Designing a nanobody against the iron-binding protein IscA

A surface that mixes hydrophobic side chains with serines, amides and glutamates poses a chemical problem. Covering the nonpolar groups is favorable, but every polar group buried along with them gives up water and needs a new partner. Such a site, made of strands, loops and a stretch of helix, lies on IscA from Nocardioides, an iron-binding protein of Fe-S cluster assembly.

The target sequence is: MLALTDNATEIVNKLTEEVPGISALRIATEPDGESLSVSPAEAAAPDDVVLEQDGATIYVDQPASEFLSDKILDGGVDEEGNIQFALGQQA

The starting binder, a nanobody of 122 residues, is: QVQLVESGGGVVQAGGSLRLSCAASGSTSGIGRMAWYRQAPGNVRRLVAAINTGDGATNYEDSVRGRFTISRDNAENTVSLQMNSLKPEDTAIYYCNVKKRIGSGGIYFDSWGQGTQVTVSS

Modelled complex:
Amino acid sequence: MLALTDNATEIVNKLTEEVPGISALRIATEPDGESLSVSPAEAAAPDDVVLEQDGATIYVDQPASEFLSDKILDGGVDEEGNIQFALGQQA
Amino acid sequence: QVQLVESGGGVVQAGGSLRLSCAASGSTSGIGRMAWYRQAPGNVRRLVAAINTGDGATNYEDSVRGRFTISRDNAENTVSLQMNSLKPEDTAIYYCNVKKRIGSGGIYFDSWGQGTQVTVSS
């Protein structure tokens, strides 16, 4: 199951606070099958996996959930103030 | 992260024209694609037109090809949709969308505007 660092949970919470009416992000597989899209979400899709960690809620579609099962999501803010995410392996 | 504000919607007679505009502000570096989607009552939101910010390549849904034109102003991070020869079937809420790269390995963040209503009467 995907895990989040403390940095990533802080970033998720920050992003959801910026959009009124939402409390989660959704990770979905792009049509090309190789990219991930992250979006603000009001609700999970019917077959989404729901991840809740340290107040952050993430919905993950099935293909992404399988790909991310052994991953850790890290996040940060770069020198220009832009939010960045990175994937690593769970130890 | 990115704030999007749409404008230009309204009511128009069939055969008429409208121009939608969407201004992106906030953390706009890294935007790789800008697009317009629409959602008619009882339907899912569907792509209308997209423009790649790097090479300017455009993509259109078949039903609007030749009638709608997407264009972009790099200096203002504004995307526009010129809609000509409008039909009642084009009635929908039109949403601005941007994809911003937020990590290595193909991770993107989708930002959406609040939508602008376009109504085409016969």
């Amino acid at each position: 199951m995907l895990a989040l660092t403390d940095n990533a949970t802080e970033i998720v919470n920050k992003l959801t606070e910026e959009v009124p009416g939402i409390s989660a992000l959704r990770i979905a597989t792009e049509p090309d099958g190789e990219s991930l899209s992250v979006s603000p979400a009001e609700a999970a899709a019917p077959d989404d996996v729901v991840l809740e960690q340290d107040g952050a809620t993430i919905y993950v579609d099935q293909p992404a959930s399988e790909f991310l099962s052994d991953k850790i999501l890290d996040g940060g803010v770069d020198e220009e103030g832009n939010i960045q995410f990175a994937l690593g392996q769970q130890a | 992260q990115v704030q999007l504000v749409e404008s230009g919607g309204g009511v128009v007679q069939a055969g008429g024209s409208l121009r939608l505009s969407c201004a992106a502000s906030g953390s706009t570096s890294g935007i790789g694609r800008m697009a317009w989607y629409r959602q008619a009552p009882g339907n899912v939101r569907r792509l209308v037109a997209a423009i790649n910010t790097g090479d300017g390549a455009t993509n259109y849904e078949d039903s609007v090809r030749g009638r709608f034109t997407i264009s972009r102003d790099n200096a203002e991070n504004t995307v526009s949709l010129q809609m000509n020869s409008l039909k009642p079937e084009d009635t929908a809420i039109y949403y601005c969308n941007v994809k911003k790269r937020i990590g290595s390995g193909g991770i993107y963040f989708d930002s959406w505007g609040q939508g602008t209503q376009v109504t085409v009467s016969s």

Residues are numbered sequentially along each chain, not by an antibody scheme. Every structure and every effect on binding described here comes from a prediction model, and none is measured. Each mutant is built on the current lead and compared with it. At first that is the starting nanobody, which the model cannot place on the target with confidence.

The first mutant combines S29E in the binder's CDR1 loop with G103W and Y108H in CDR3, and it is less likely to bind, by the model. It adds a negative charge, puts a bulky ring in place of a glycine and swaps one aromatic for another. Neither design docks reliably, and the effects of the three changes cannot be separated.

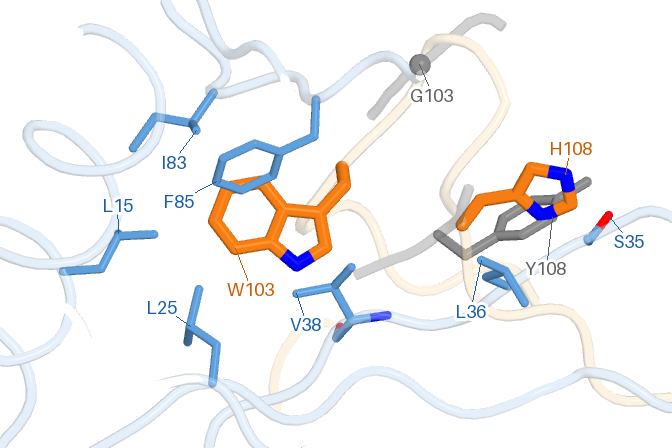
Y108H and G103W, with old side chains in gray, new ones in orange and target residues, including Leu36, Val38 and Phe85, in blue. These views use one predicted model apiece and draw its polar contacts as dashes; the text follows the consensus of the predictions, so the two can differ.

G106P, in CDR3, is predicted to be deleterious. Proline restricts a backbone that glycine leaves flexible, but with the placement uncertain before and after, no contact accounts for the loss.

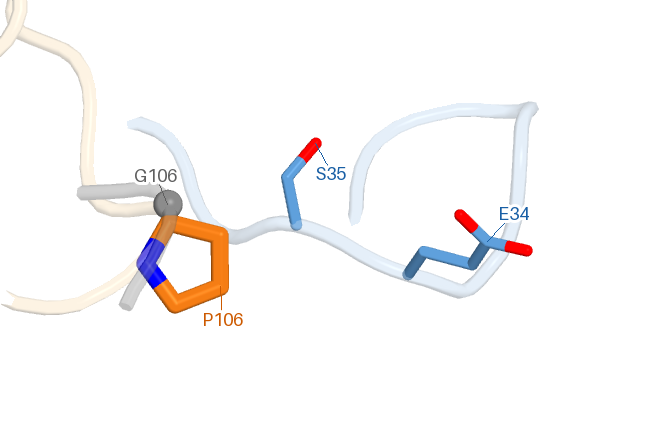
G106P, with the target's Glu34 and Ser35.

With G103D, predicted affinity falls. Aspartate brings a negative charge to CDR3 and removes some backbone freedom. Either could matter, though there is still no dependable complex in which to judge.

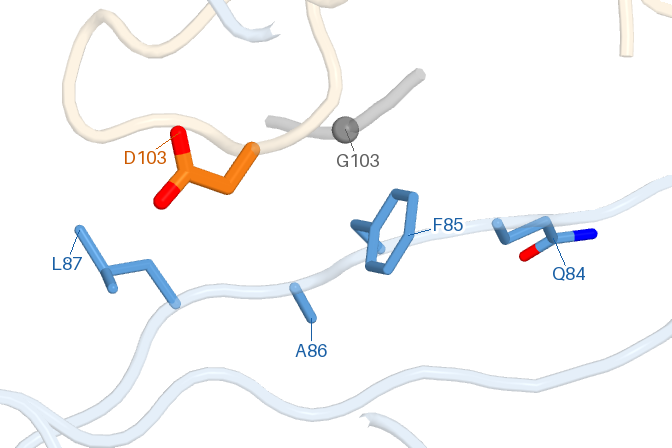
G103D, with the target's Gln84, Phe85, Ala86 and Leu87.

S29F is predicted to be neutral. A large hydrophobic ring replaces a small hydroxyl side chain in CDR1, and the nanobody remains without a settled position.

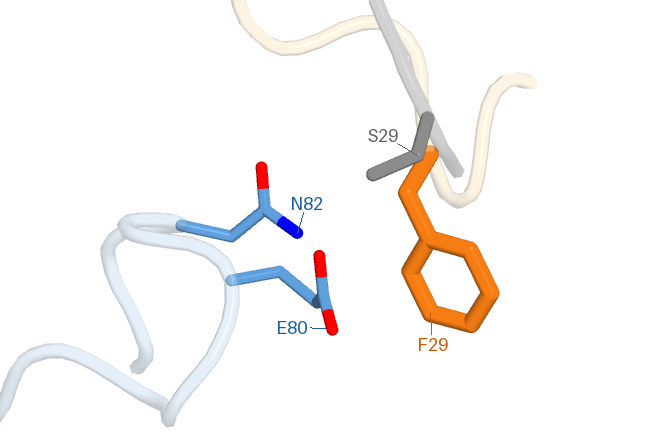
S29F, with the target's Glu80 and Asn82.

Changing CDR2 with T53V leaves predicted affinity about where it was. Valine keeps the shape of threonine while trading its hydroxyl for a methyl, and the docking stays unresolved. The starting sequence is still the current lead.

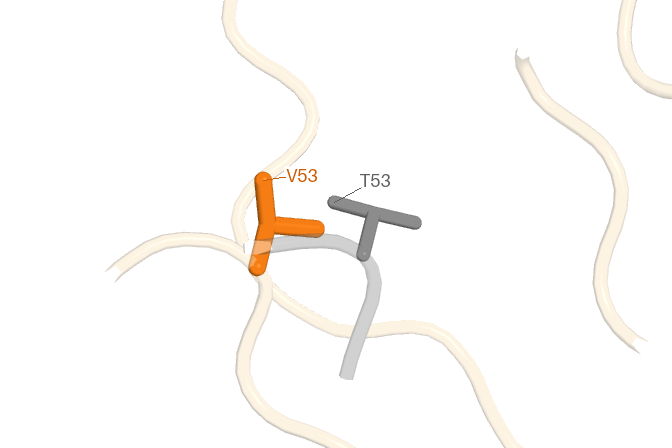
T53V, with no target residue close enough to be drawn.

With S27K in CDR1, the modelled interface improves. The nanobody now takes up a defined position, with its Lys27 donating a hydrogen bond to the backbone of Glu80 in a target loop. Lysine reaches much farther than serine, and its positive charge plausibly suits this acidic loop. This mutant becomes the current lead, and its contacts can now be interpreted.

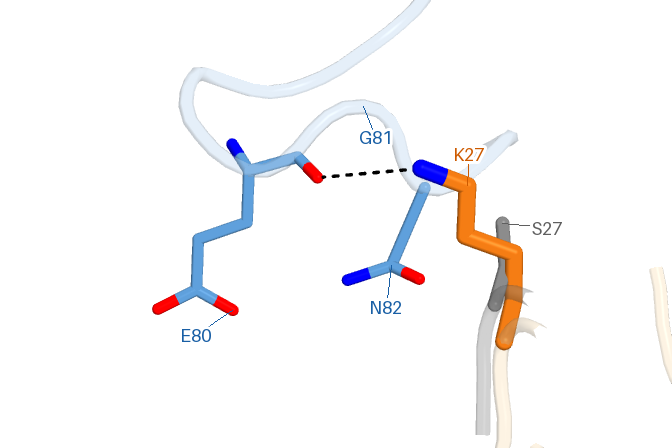
S27K, with the target's Glu80, Gly81 and Asn82.

F109I, in CDR3, makes the nanobody far less likely to bind, by the model. In the current lead, Phe109 rests against the target's Leu15, Val38 and Pro40, a hydrophobic patch shared by a helix and a strand. With isoleucine, the model no longer finds a reliable placement, which suggests that being hydrophobic is not enough here.

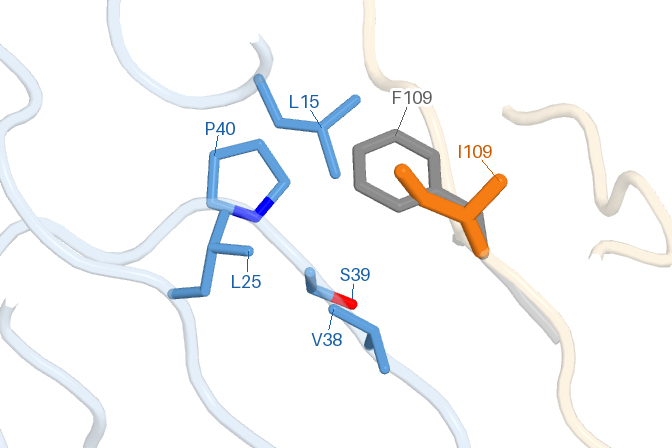
F109I, with the target's Leu15, Val38 and Pro40.

Next door, D110T is predicted to be strongly deleterious. The binder's Asp110 hydrogen bonds to the target's Ser37, lies against Ser39 and pairs backbone to backbone with Val38. It also sits near the like charge of Glu30, so a neutral residue might look attractive. Yet with threonine the docking becomes uncertain. The carboxylate's fit beside the serines may outweigh the repulsion.

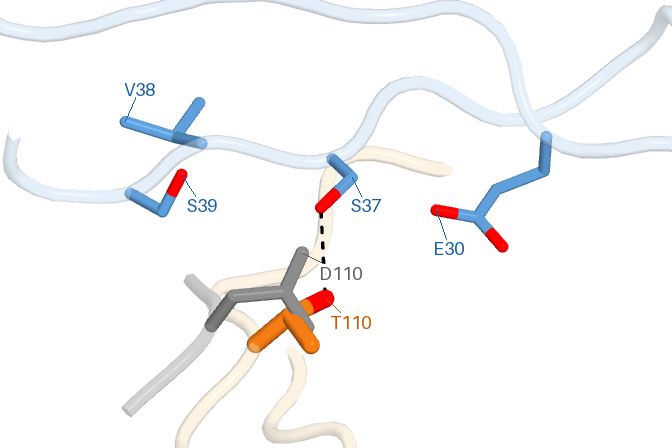
D110T, with the target's Glu30, Ser37, Val38 and Ser39.

Predicted affinity falls sharply with I107N. The binder's Ile107, also in CDR3, nestles against the target's Phe85 and Leu87, whereas the mutant has no trustworthy bound position. Asparagine is similar in size but polar, and these nonpolar side chains would offer its amide nothing in exchange for lost water. The current lead still carries only S27K.

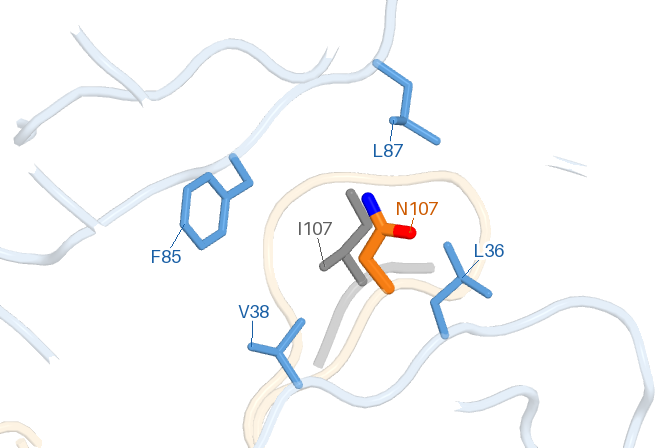
I107N, laid onto the earlier design's pose, with the target's Leu36, Val38, Phe85 and Leu87.

G106P returns, now alongside Lys27, and is predicted to be beneficial. The binder's Gly106 makes a backbone hydrogen bond with the target's Leu36. Proline keeps that bond and adds contact with Ser35, although the bond from the binder's Asp110 to Ser37 is lost. The ring may hold CDR3 in a shape suited to this placement, which would explain why it was no help in the undocked starting design. The change is carried forward.

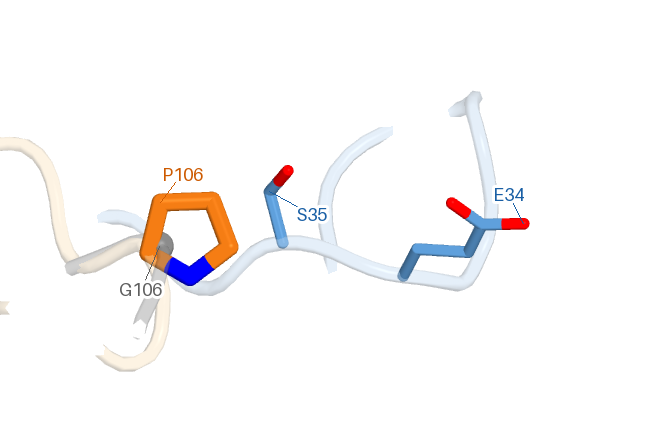
G106P on the Lys27 background, with the target's Glu34 and Ser35.

The next mutant joins N52R in CDR2 with I102V and S104P in CDR3, and predicted affinity rises. Binder position 52 has no lasting contact with the target as either residue. Val102, like the isoleucine before it, lies against the target's Phe85 and forms a backbone hydrogen bond with it, while position 104 only grazes Phe85 before and after. These unchanged contacts do not explain the gain, and no single change can be credited. All three enter the current lead.

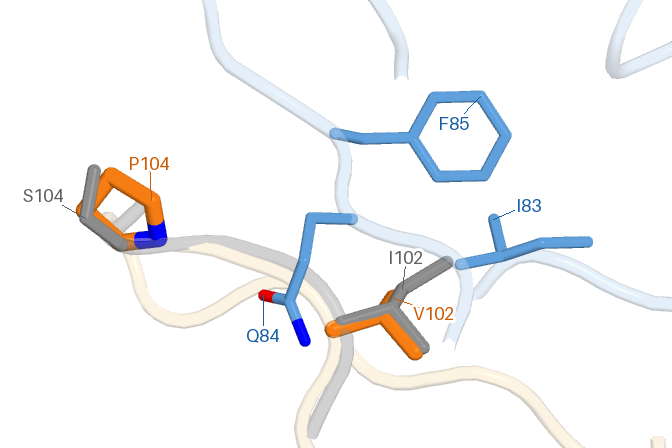
I102V and S104P, with the target's Ile83, Gln84 and Phe85.

When F109I is tried on this background, the modelled interface deteriorates greatly. This time the complex can be inspected: the binder's Ile109 still touches the target's Leu15 but has lost Val38 and Pro40. Isoleucine branches right beside the backbone and probably cannot spread across the patch as phenylalanine does. A new hydrogen bond from the backbone of the binder's Gly103 to the target's Gln84 does not compensate.

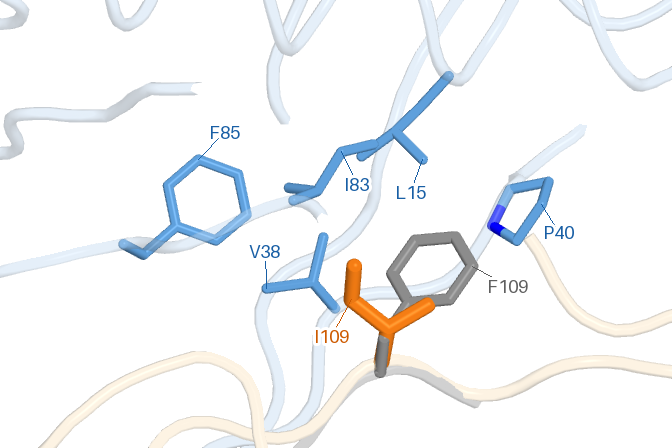
F109I on the updated background, with the target's Leu15, Val38 and Pro40.

P106Y lowers predicted affinity. Tyrosine keeps both the contact with the target's Ser35 and the backbone bond to Leu36, so the contacts offer no explanation. Since proline outperforms both glycine and tyrosine in the docked designs, its advantage may come from backbone restraint more than from size. Pro106 stays.

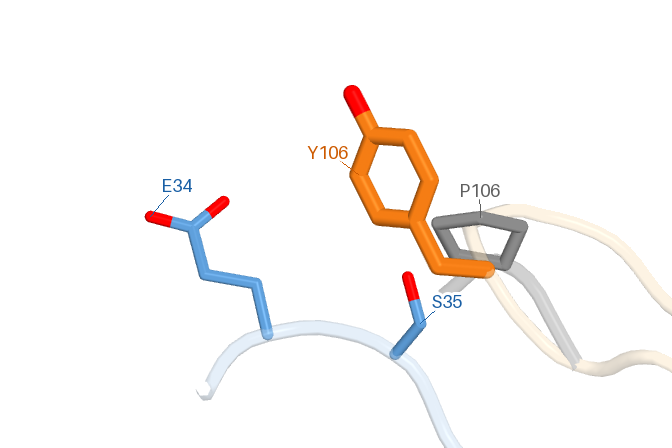
P106Y, with the target's Glu34 and Ser35.

F109L gives a nanobody that is more likely to bind, by the model. Leucine gives up phenylalanine's contact with the target's Pro40 but keeps Leu15 and Val38. Neither an aromatic ring nor the Pro40 contact therefore seems necessary. Leucine and isoleucine have the same atoms, but leucine, like phenylalanine, branches one carbon farther out, which may let it reach Val38. Its edge over phenylalanine could reflect an easier fit. This mutant becomes the current lead.

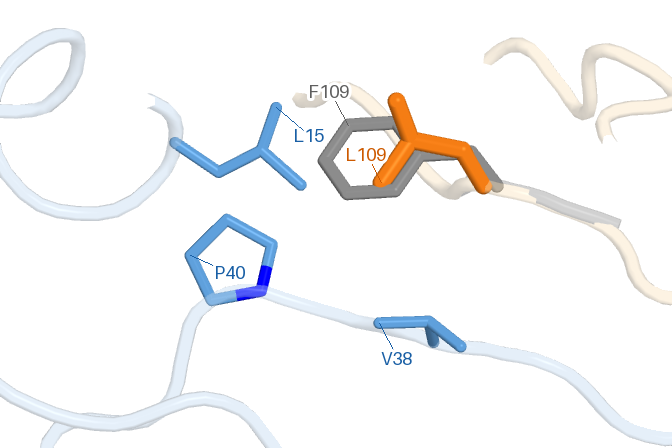
F109L, with the target's Leu15, Val38 and Pro40.

With Y108S, predicted affinity drops steeply. The binder's Tyr108 lays its side chain against the target's Ser35, while its backbone hydrogen bonds to those of Leu36 and Val38, as neighboring strands do in a sheet. Serine keeps the backbone bonds but loses the Ser35 contact, and the bond from the binder's Gly103 to the target's Gln84 reappears without rescuing it. The ring probably shields and steadies the strand pairing, so tyrosine is retained.

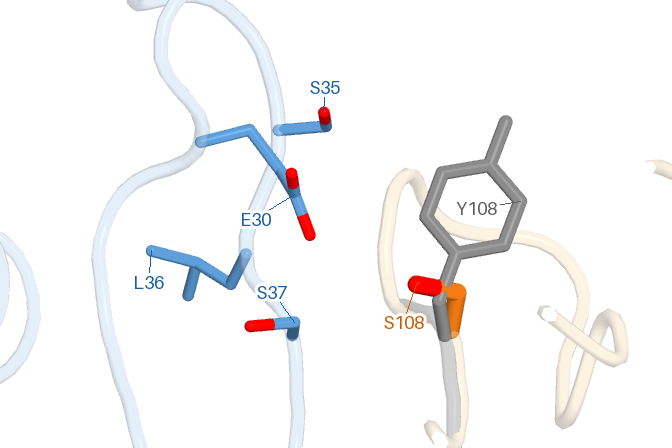
Y108S, with the target's Glu30, Ser35, Leu36 and Ser37.

G30N, in CDR1, is predicted to be neutral. Neither glycine nor asparagine engages the target consistently. The neighboring binder residue Ser29 gains a hydrogen bond to the target's Asn82, perhaps too exposed to water to be worth much. The change is not kept.

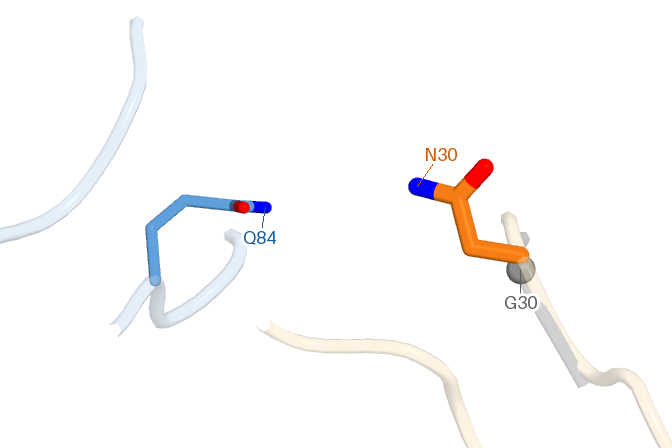
G30N, with the target's Gln84.

The best design overall carries S27K, N52R, I102V, S104P, G106P and F109L. It has a confidently modelled interface and is predicted to be far more likely to bind than the starting nanobody.

Its sequence is: QVQLVESGGGVVQAGGSLRLSCAASGKTSGIGRMAWYRQAPGNVRRLVAAIRTGDGATNYEDSVRGRFTISRDNAENTVSLQMNSLKPEDTAIYYCNVKKRVGPGPIYLDSWGQGTQVTVSS

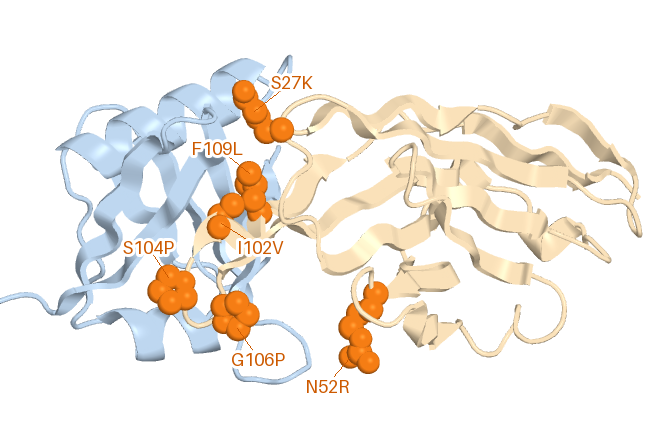
The final complex, with the target in pale blue, the binder in pale orange and the side chains that differ from the start as orange spheres.

For this target, the predictions favor a CDR3 that pairs with exposed strand backbone. Binder residues 106, 108 and 110 hydrogen bond along the target's Leu36 and Val38, and Val102 does the same with Phe85. Side chains then decide how well that pairing fares. The preferred set is a rigid proline at 106 once the loop is docked, a large ring such as tyrosine at 108 over the target's Ser35, a hydrophobic residue at 107 against Leu87, and leucine at 109 against Leu15 and Val38. Aspartate is favored at 110, where it hydrogen bonds to the target's Ser39 in the final model.

Around this core, the predictions favor lysine at binder position 27, reaching the backbone of the target's Glu80. The binder's Lys99 also forms a salt bridge with Glu30, Lys100 hydrogen bonds to Asn82, and Gln1 contacts Glu18 and Ile83, though these three binder positions were never varied. The changes to avoid, by the model, are isoleucine at 109, a polar amide at 107, a small residue such as serine at 108, tyrosine in place of Pro106, and threonine at 110, even though it would remove a nearby like charge.